Mutating a minibinder against a phage tail assembly protein

The target was a bacterial phage tail assembly protein, with the sequence: MITEKGELVAGIEHEGKVHRAFTIRPQTVGDSVEVMEGPHADRAKKNDSFFGVALLARQIVSIGDIPRELITPDLVMDLTEIDYRELEKAREALARRLMSFRDETETP

The starting binder was: MKTKEEREREYLEELRKLRVALSELTGGDPEIAEYFFESIVKNFPGRPSALRLIREQAREFAKHGASVELVKMSWKSLFGQLRAALKSAEQ

The predicted pose of the binder on its target:
């Protein structure tokens, strides 16, 4: 599965350090199913923007050394808008790479 | 490099495959299948790789028995990402 790397501008403080480096992966069907069947389902059903935030939280592979279990929808909701935009840019780059590969027919 | 004619043939073939996948996803409900089909075509005219990616996801959703509501919400996010990527690729 392809990934995209980037850096948050403000970053997240955790255990006395500011973490900025991130890795993100493409959304999967399983991510969507988990959001709608997991602990945040009621909120996601009522709010399309929150559904998108919860998907993004699942797509984040890592932010620095922050334990993965702490990368929750609420952590993503608490990002500065400039940091959230960095994640969105990386997601767009992933989508472009996926479509560029599929748009350019590979020789069989 | 593909010719314009080759790209059009690919797009038409992906449209055909997409209809099959949407019928499977929606349990043969023609109104819901057509709703999805029209939405996809409106967002990605002439884009066979986008259609292919969406068709692959439709097949995975069908395997999981996903509800129409779940598919709609997931694709709202995905279509936004794909549309944004297409804008950036116009350079």
């Amino acid at each position: 599965m392809i990934t995209e790397k980037g850096e948050l501008v403000a970053g997240i403080e955790h255990e006395g350090k500011v973490h900025r480096a991130f890795t993100i992966r493409p959304q999967t069907v399983g991510d969507s199913v988990e959001v709608m069947e997991g602990p945040h389902a009621d909120r996601a059903k009522k709010n399309d923007s929150f559904f998108g935030v919860a998907l993004l939280a699942r797509q984040i592979v890592s932010i620095g050394d922050i334990p993965r279990e702490l990368i929750t929808p609420d952590l993503v909701m608490d990002l500065t808008e400039i940091d959230y935009r960095e994640l969105e840019k990386a997601r767009e780059a992933l989508a472009r790479r996926l479509m560029s590969f599929r748009d350019e027919t590979e020789t069989p | 490099m593909k010719t314009k004619e080759e790209r059009e043939r690919e797009y038409l073939e992906e449209l055909r495959k997409l209809r099959v996948a949407l019928s499977e996803l929606t349990g043969g409900d023609p109104e819901i299948a057509e709703y999805f089909f029209e939405s996809i075509v409106k967002n990605f005219p002439g884009r066979p790789s986008a259609l292919r990616l969406i068709r692959e996801q439709a097949r995975e959703f069908a395997k999981h028995g996903a509800s129409v509501e779940l598919v709609k919400m997931s694709w709202k996010s995905l279509f936004g990402q794909l549309r944004a990527a297409l804008k950036s690729a116009e350079q």

All structures and binding outcomes here are computer predictions, and none was measured.

Trial 1. The first mutation was Q81F, in the binder's fourth helix, and its predicted effect was negative. Glutamine had hydrogen-bonded to target Q27 while lying against target R91. Phenylalanine kept the R91 contact, but its ring had no way to replace the hydrogen bond. Binder S77 gained a contact with target F51, evidently too little to compensate. The position seemed to need a polar group facing Q27, and the starting design remained the parent sequence.

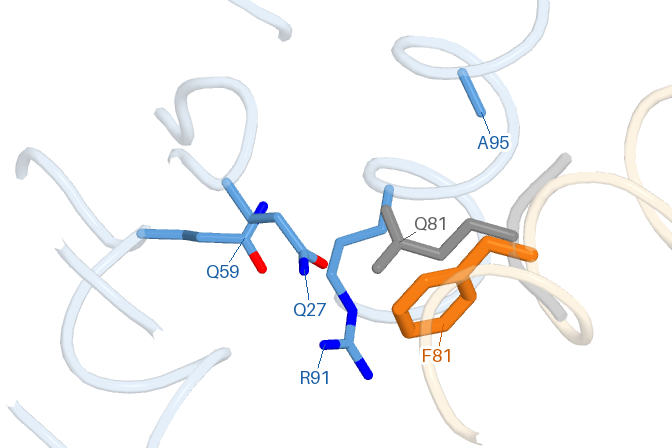
Q81F near target Q27, Q59, R91 and A95, with the old side chain in gray, the new one in orange and target residues in blue. In every panel, a dashed line is a polar contact in that particular model; only those that persist from model to model count as bonds in the text.

Trial 2. E60D, in the third helix, left predicted binding about the same. Both acids rested against target V29, so shortening the side chain by a methylene neither broke the contact nor added anything. The parent sequence kept E60.

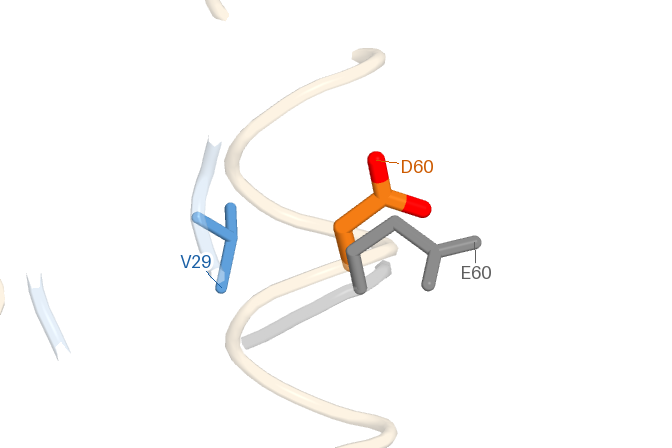
E60D beside target V29.

Trial 3. With P48T, at the start of the third helix, predicted binding was stronger. Neither proline nor threonine made a lasting contact with the target, and the only difference at the interface was that binder L53 left target L98. The contacts therefore did not explain the gain, although removing proline's ring may have let the start of the helix settle differently. T48 entered the parent sequence.

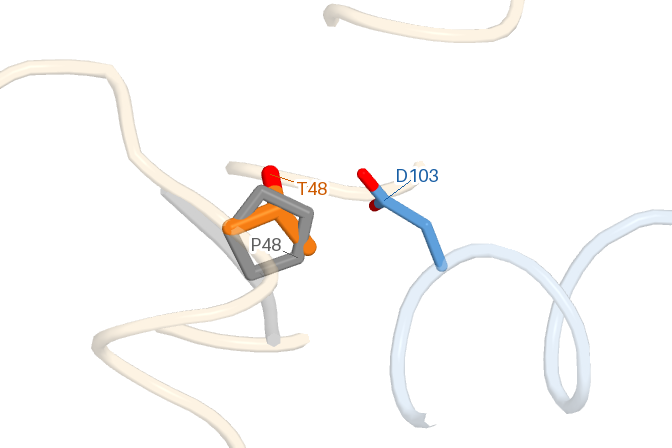
P48T with target D103.

Trial 4. A84G, in the fourth helix, was expected to help. The alanine methyl had sat against target E92, whereas glycine only grazed that residue, and binder L53 recovered its contact with target L98. Glycine usually costs a helix some stability, but here losing the methyl may have allowed a better fit against the target's helix. The mutation was carried forward.

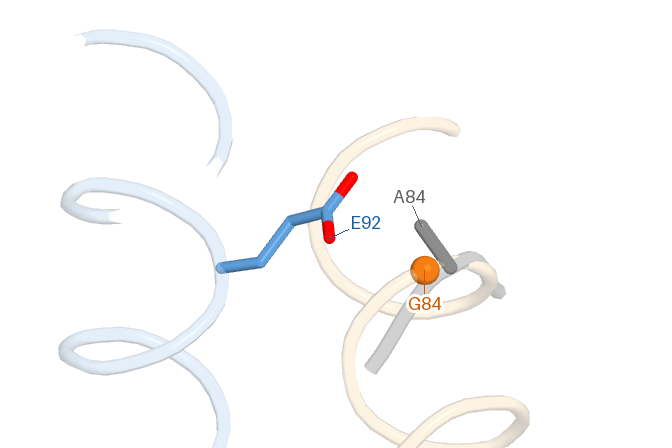
A84G next to target E92.

Trial 5. Reversing a charge in the first helix with R9E was predicted to be essentially neutral. Neither side chain engaged the target consistently, which probably explains why so large a chemical change mattered so little. R9 stayed.

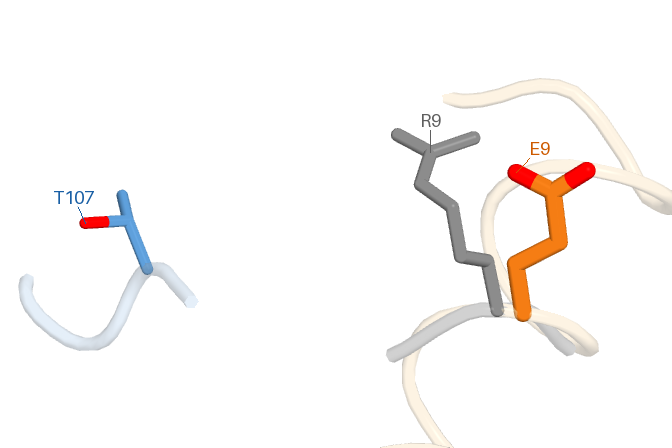
R9E with target T107.

Trial 6. The predicted effect of L82M, in the fourth helix, was positive. Leucine and methionine both lay against target M99, but the longer, unbranched methionine may have adapted better to that hydrophobic neighbor. Other contacts shifted too: binder K2 formed a salt bridge with target E104, and the backbone of binder S74 hydrogen-bonded to target Q27. On the other side of the ledger, binder M73 and L78 lost their contacts with target D48 and Q27, respectively, and binder E10 came close to the similarly charged E104. The benefit thus need not have been purely local. M82 joined the parent sequence.

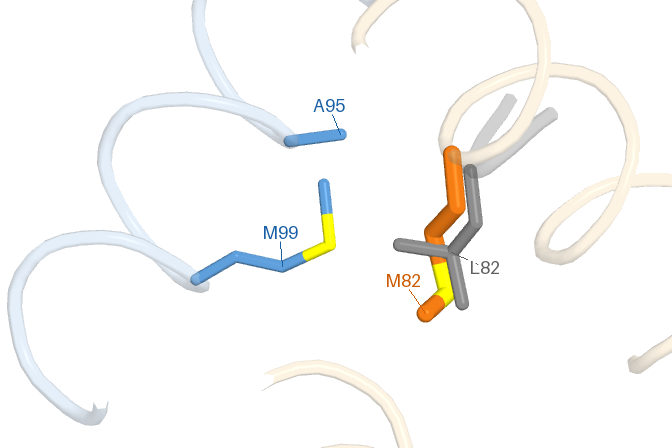
L82M alongside target A95 and M99.

Trial 7. E10H, R52W and M73N were made together, and predicted binding was much weaker. In the first helix, histidine removed E10's like-charge approach to target E104 but found no partner of its own. In the third, R52 had hydrogen-bonded to the backbone of target R102 and formed a salt bridge with E104; tryptophan merely leaned against R102. In the fourth, M73 had touched target M36 and F51, while the shorter, polar asparagine reached only F51. Binder L53 and E56 also let go of R102, breaking the E56 salt bridge. Both the disruption around R102 and the reduced hydrophobic contact were plausible causes, but the trial could not separate the mutations. None was kept.

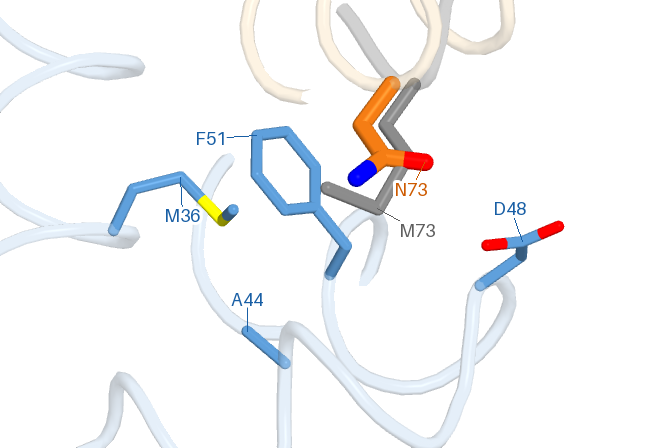
M73N among target M36, A44, D48 and F51.

Trial 8. E10Q made no appreciable difference to predicted binding. The neutral amide removed the like-charge pairing with target E104 and only brushed E106, T107 and P108 at the target's C-terminus. Binder R52 gained a salt bridge with E106, while binder K2 lost its own with E104. The apparent repulsion was either minor or its relief was offset by this rearrangement, and the parent sequence was unchanged.

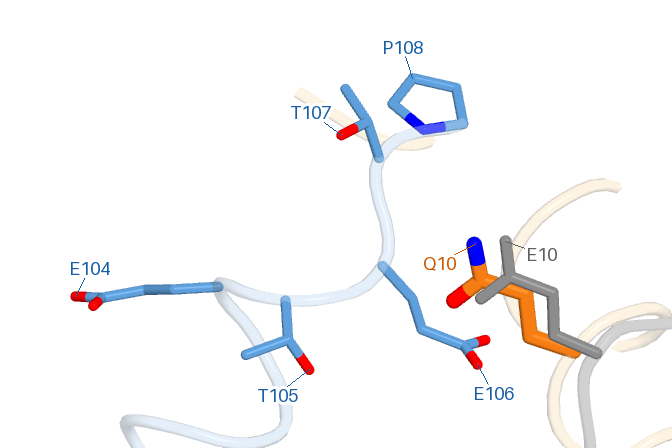
E10Q near target residues E104 to P108.

Trial 9. E56N, in the third helix, was expected to hurt. Glutamate had run alongside target R102 and formed a salt bridge with it. Asparagine, shorter and uncharged, had no persistent target contact, and binder R52 and L53 also stopped lying against R102. This suggested that the acid held the arginine where its neighbors could pack around it. E56 was retained.

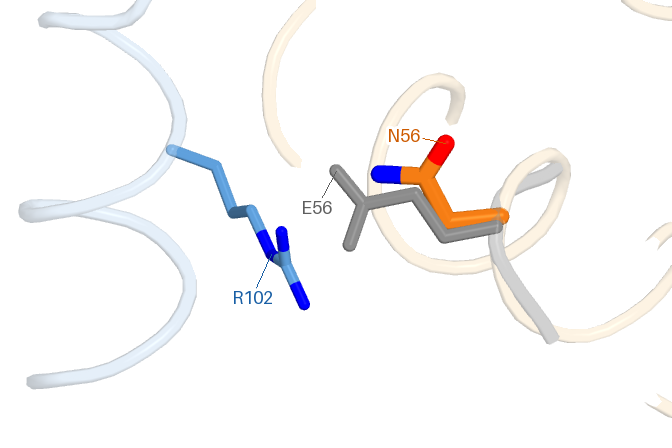
E56N opposite target R102.

Trial 10. With K2L, in the binder's N-terminal loop, predicted binding hardly moved. Lysine had contacted target E104 and paired with its charge, whereas leucine made no regular contact. Meanwhile binder S49 gained a hydrogen bond to target D103, and binder E10 was no longer close to E104. The salt bridge looked dispensable in this background, perhaps because those changes made up for it. The parent sequence kept K2.

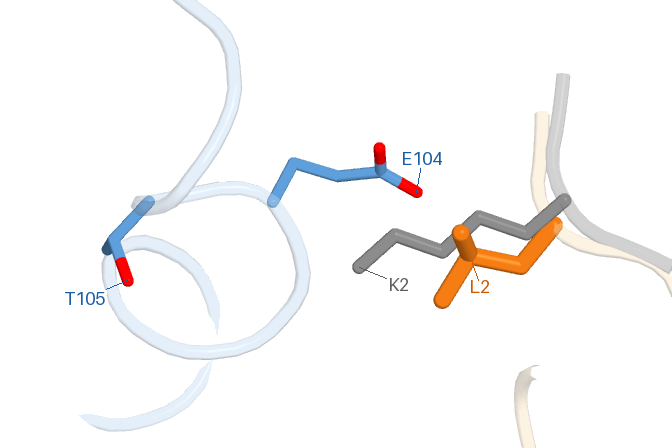
K2L with target E104 and T105.

Trial 11. R47G, in the loop before the third helix, had a strongly negative predicted effect. Neither residue had a sustained contact with the target, so the damage was presumably indirect. Nearby binder S49 lost its contacts with target M99 and R102, although binder L78 regained target Q27 and binder E10 moved away from target E104. A flexible glycine may have loosened the loop that positioned the helix, but the contacts alone did not account for the size of the loss. The mutation was discarded.

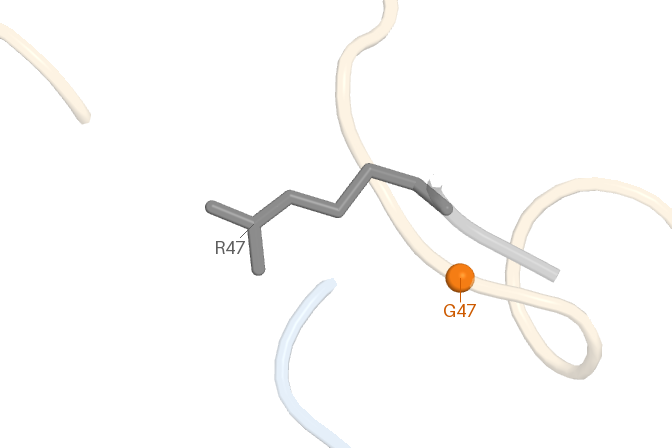
R47G, with the old binder laid onto the new pose and no target residue close enough to be drawn.

Trial 12. The combination of E14I, S49G and A89E strengthened predicted binding. Position 14, in the first helix, had no stable target contact before or after. In the third helix, S49 had touched target M99, R102 and D103; glycine instead made a backbone hydrogen bond to D103, and neighboring binder A50 took up contact with M99. Near the end of the fourth helix, A89 had scarcely reached target R96, while the longer glutamate lay against it, a reasonable match of charges although no salt bridge was seen. Binder K2 also gained a hydrogen bond to the D103 backbone, binder K17 formed a salt bridge with target E106, and binder E10 drew away from target E104. No single mutation could be credited, and all three passed into the parent sequence.

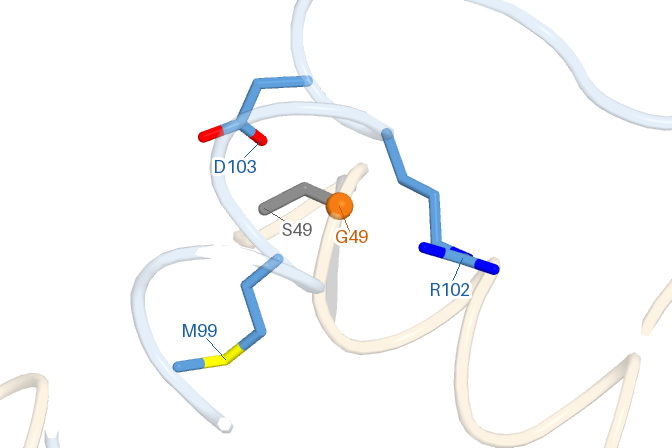
S49G beside target M99, R102 and D103.

Trial 13. R16K, in the first helix, left the prediction effectively level. The swap preserved the positive charge at a position where neither side chain held on to the target. Binder K2 lost a hydrogen bond to the backbone of target E104, at no evident cost. R16 remained.

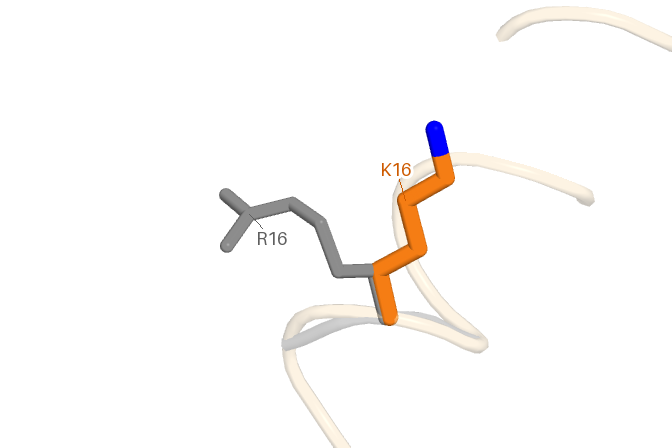
R16K, with no target residue near enough to be drawn.

Trial 14. Predicted binding was weaker with E89L. Leucine still lay against target R96, so contact alone was apparently not enough, and an acid probably suited the arginine better than a hydrocarbon did. There were also more distant losses: binder K2 gave up its hydrogen bonds to the backbone of target D103 and E104, and binder K17 its salt bridge with target E106. E89 stayed in the parent sequence.

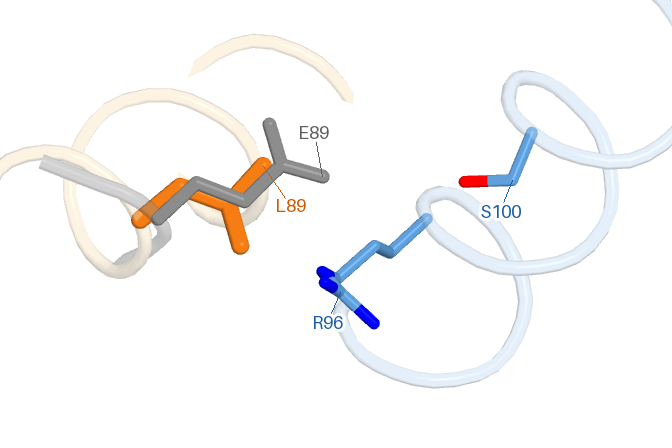
E89L near target R96 and S100.

Trial 15. R52H was expected to hurt badly. Histidine kept arginine's contacts with target R102 and E106 and even hydrogen-bonded to E106, but it lost the hydrogen bond to the R102 backbone. Binder L53 also left R102, and the hydrogen bonds from binder E56 to target T107 and from binder K2 to the target E104 backbone disappeared. Tryptophan had lost the same R102 backbone bond in trial 7, so arginine's reach and hydrogen-bond donors seemed important for securing the end of the target's helix. R52 was kept.

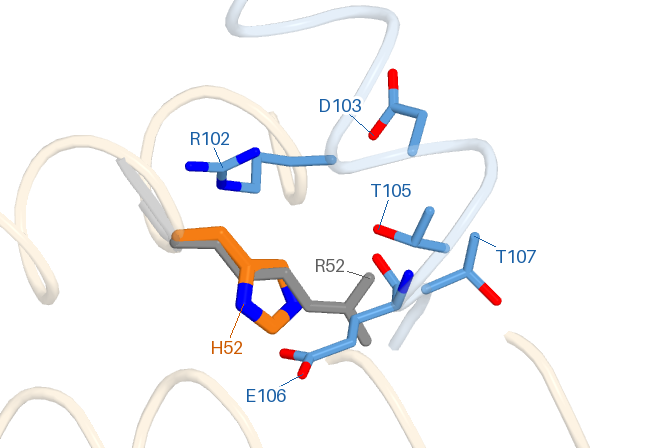
R52H among target R102, D103, T105, E106 and T107.

Trial 16. K2Y weakened predicted binding sharply. Lysine had hydrogen-bonded to the backbone of target D103 and E104, whereas tyrosine only skimmed D103. Binder K17 lost its salt bridge with target E106, and binder L53 and E56 no longer lay against target R102. Since leucine had been tolerated here in trial 10, the loss of lysine was not a sufficient explanation. Either the bulky ring disturbed this region, or K2 had become more important with the mutations of trial 12. The parent sequence again stood.

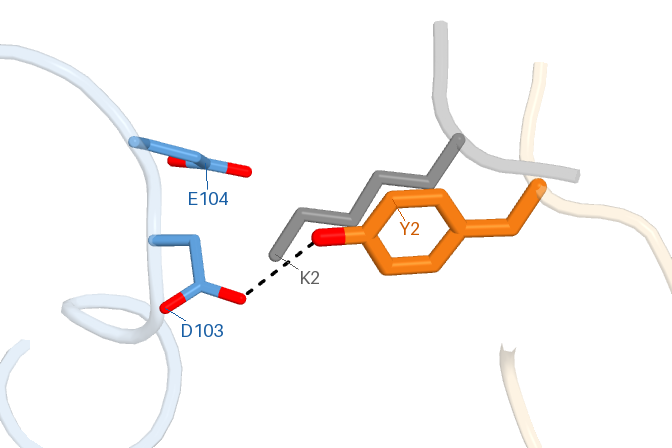
K2Y next to target D103 and E104.

The best design was the one from trial 12, carrying E14I, P48T, S49G, L82M, A84G and A89E. Its predicted binding was far stronger than that of the starting design, and its interface was modelled with confidence. Its sequence was: MKTKEEREREYLEILRKLRVALSELTGGDPEIAEYFFESIVKNFPGRTGALRLIREQAREFAKHGASVELVKMSWKSLFGQMRGALKSEEQ

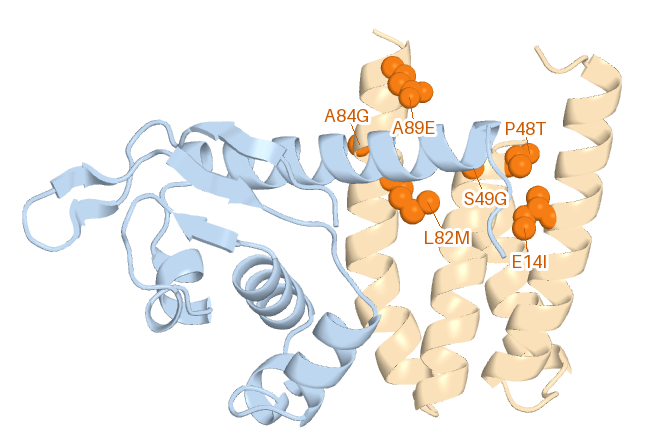
The final complex, with the target in pale blue, the binder in pale orange and the side chains that differ from the start as orange spheres.

For this target, the predictions favored a binder whose third and fourth helices carried most of the interface. The clearest requirements were around target R102: an arginine at binder position 52 to reach its backbone, and an acid at 56 to pair with its side chain, with L53 packed alongside. They also favored a polar amide at 81 facing target Q27, methionine over leucine at 82 against target M99, glutamate over leucine at 89 beside target R96, glycine over alanine at 84 and threonine over proline at 48. Glycine at 49 was supported only as part of a combination. In the final model, hydrophobic binder residues F61, L70 and M73 covered the target's V29, V33, M36 and F51 surface, while binder K2, R7 and K17 met its acidic C-terminal stretch, though most of these were never tested alone.

The predictions argued against replacing the hydrogen-bonding side chains at 2, 52 and 81 with aromatic rings, against trading the acid at 56 for a short neutral amide, and against glycine at 47, even though that loop residue made no lasting contact with the target.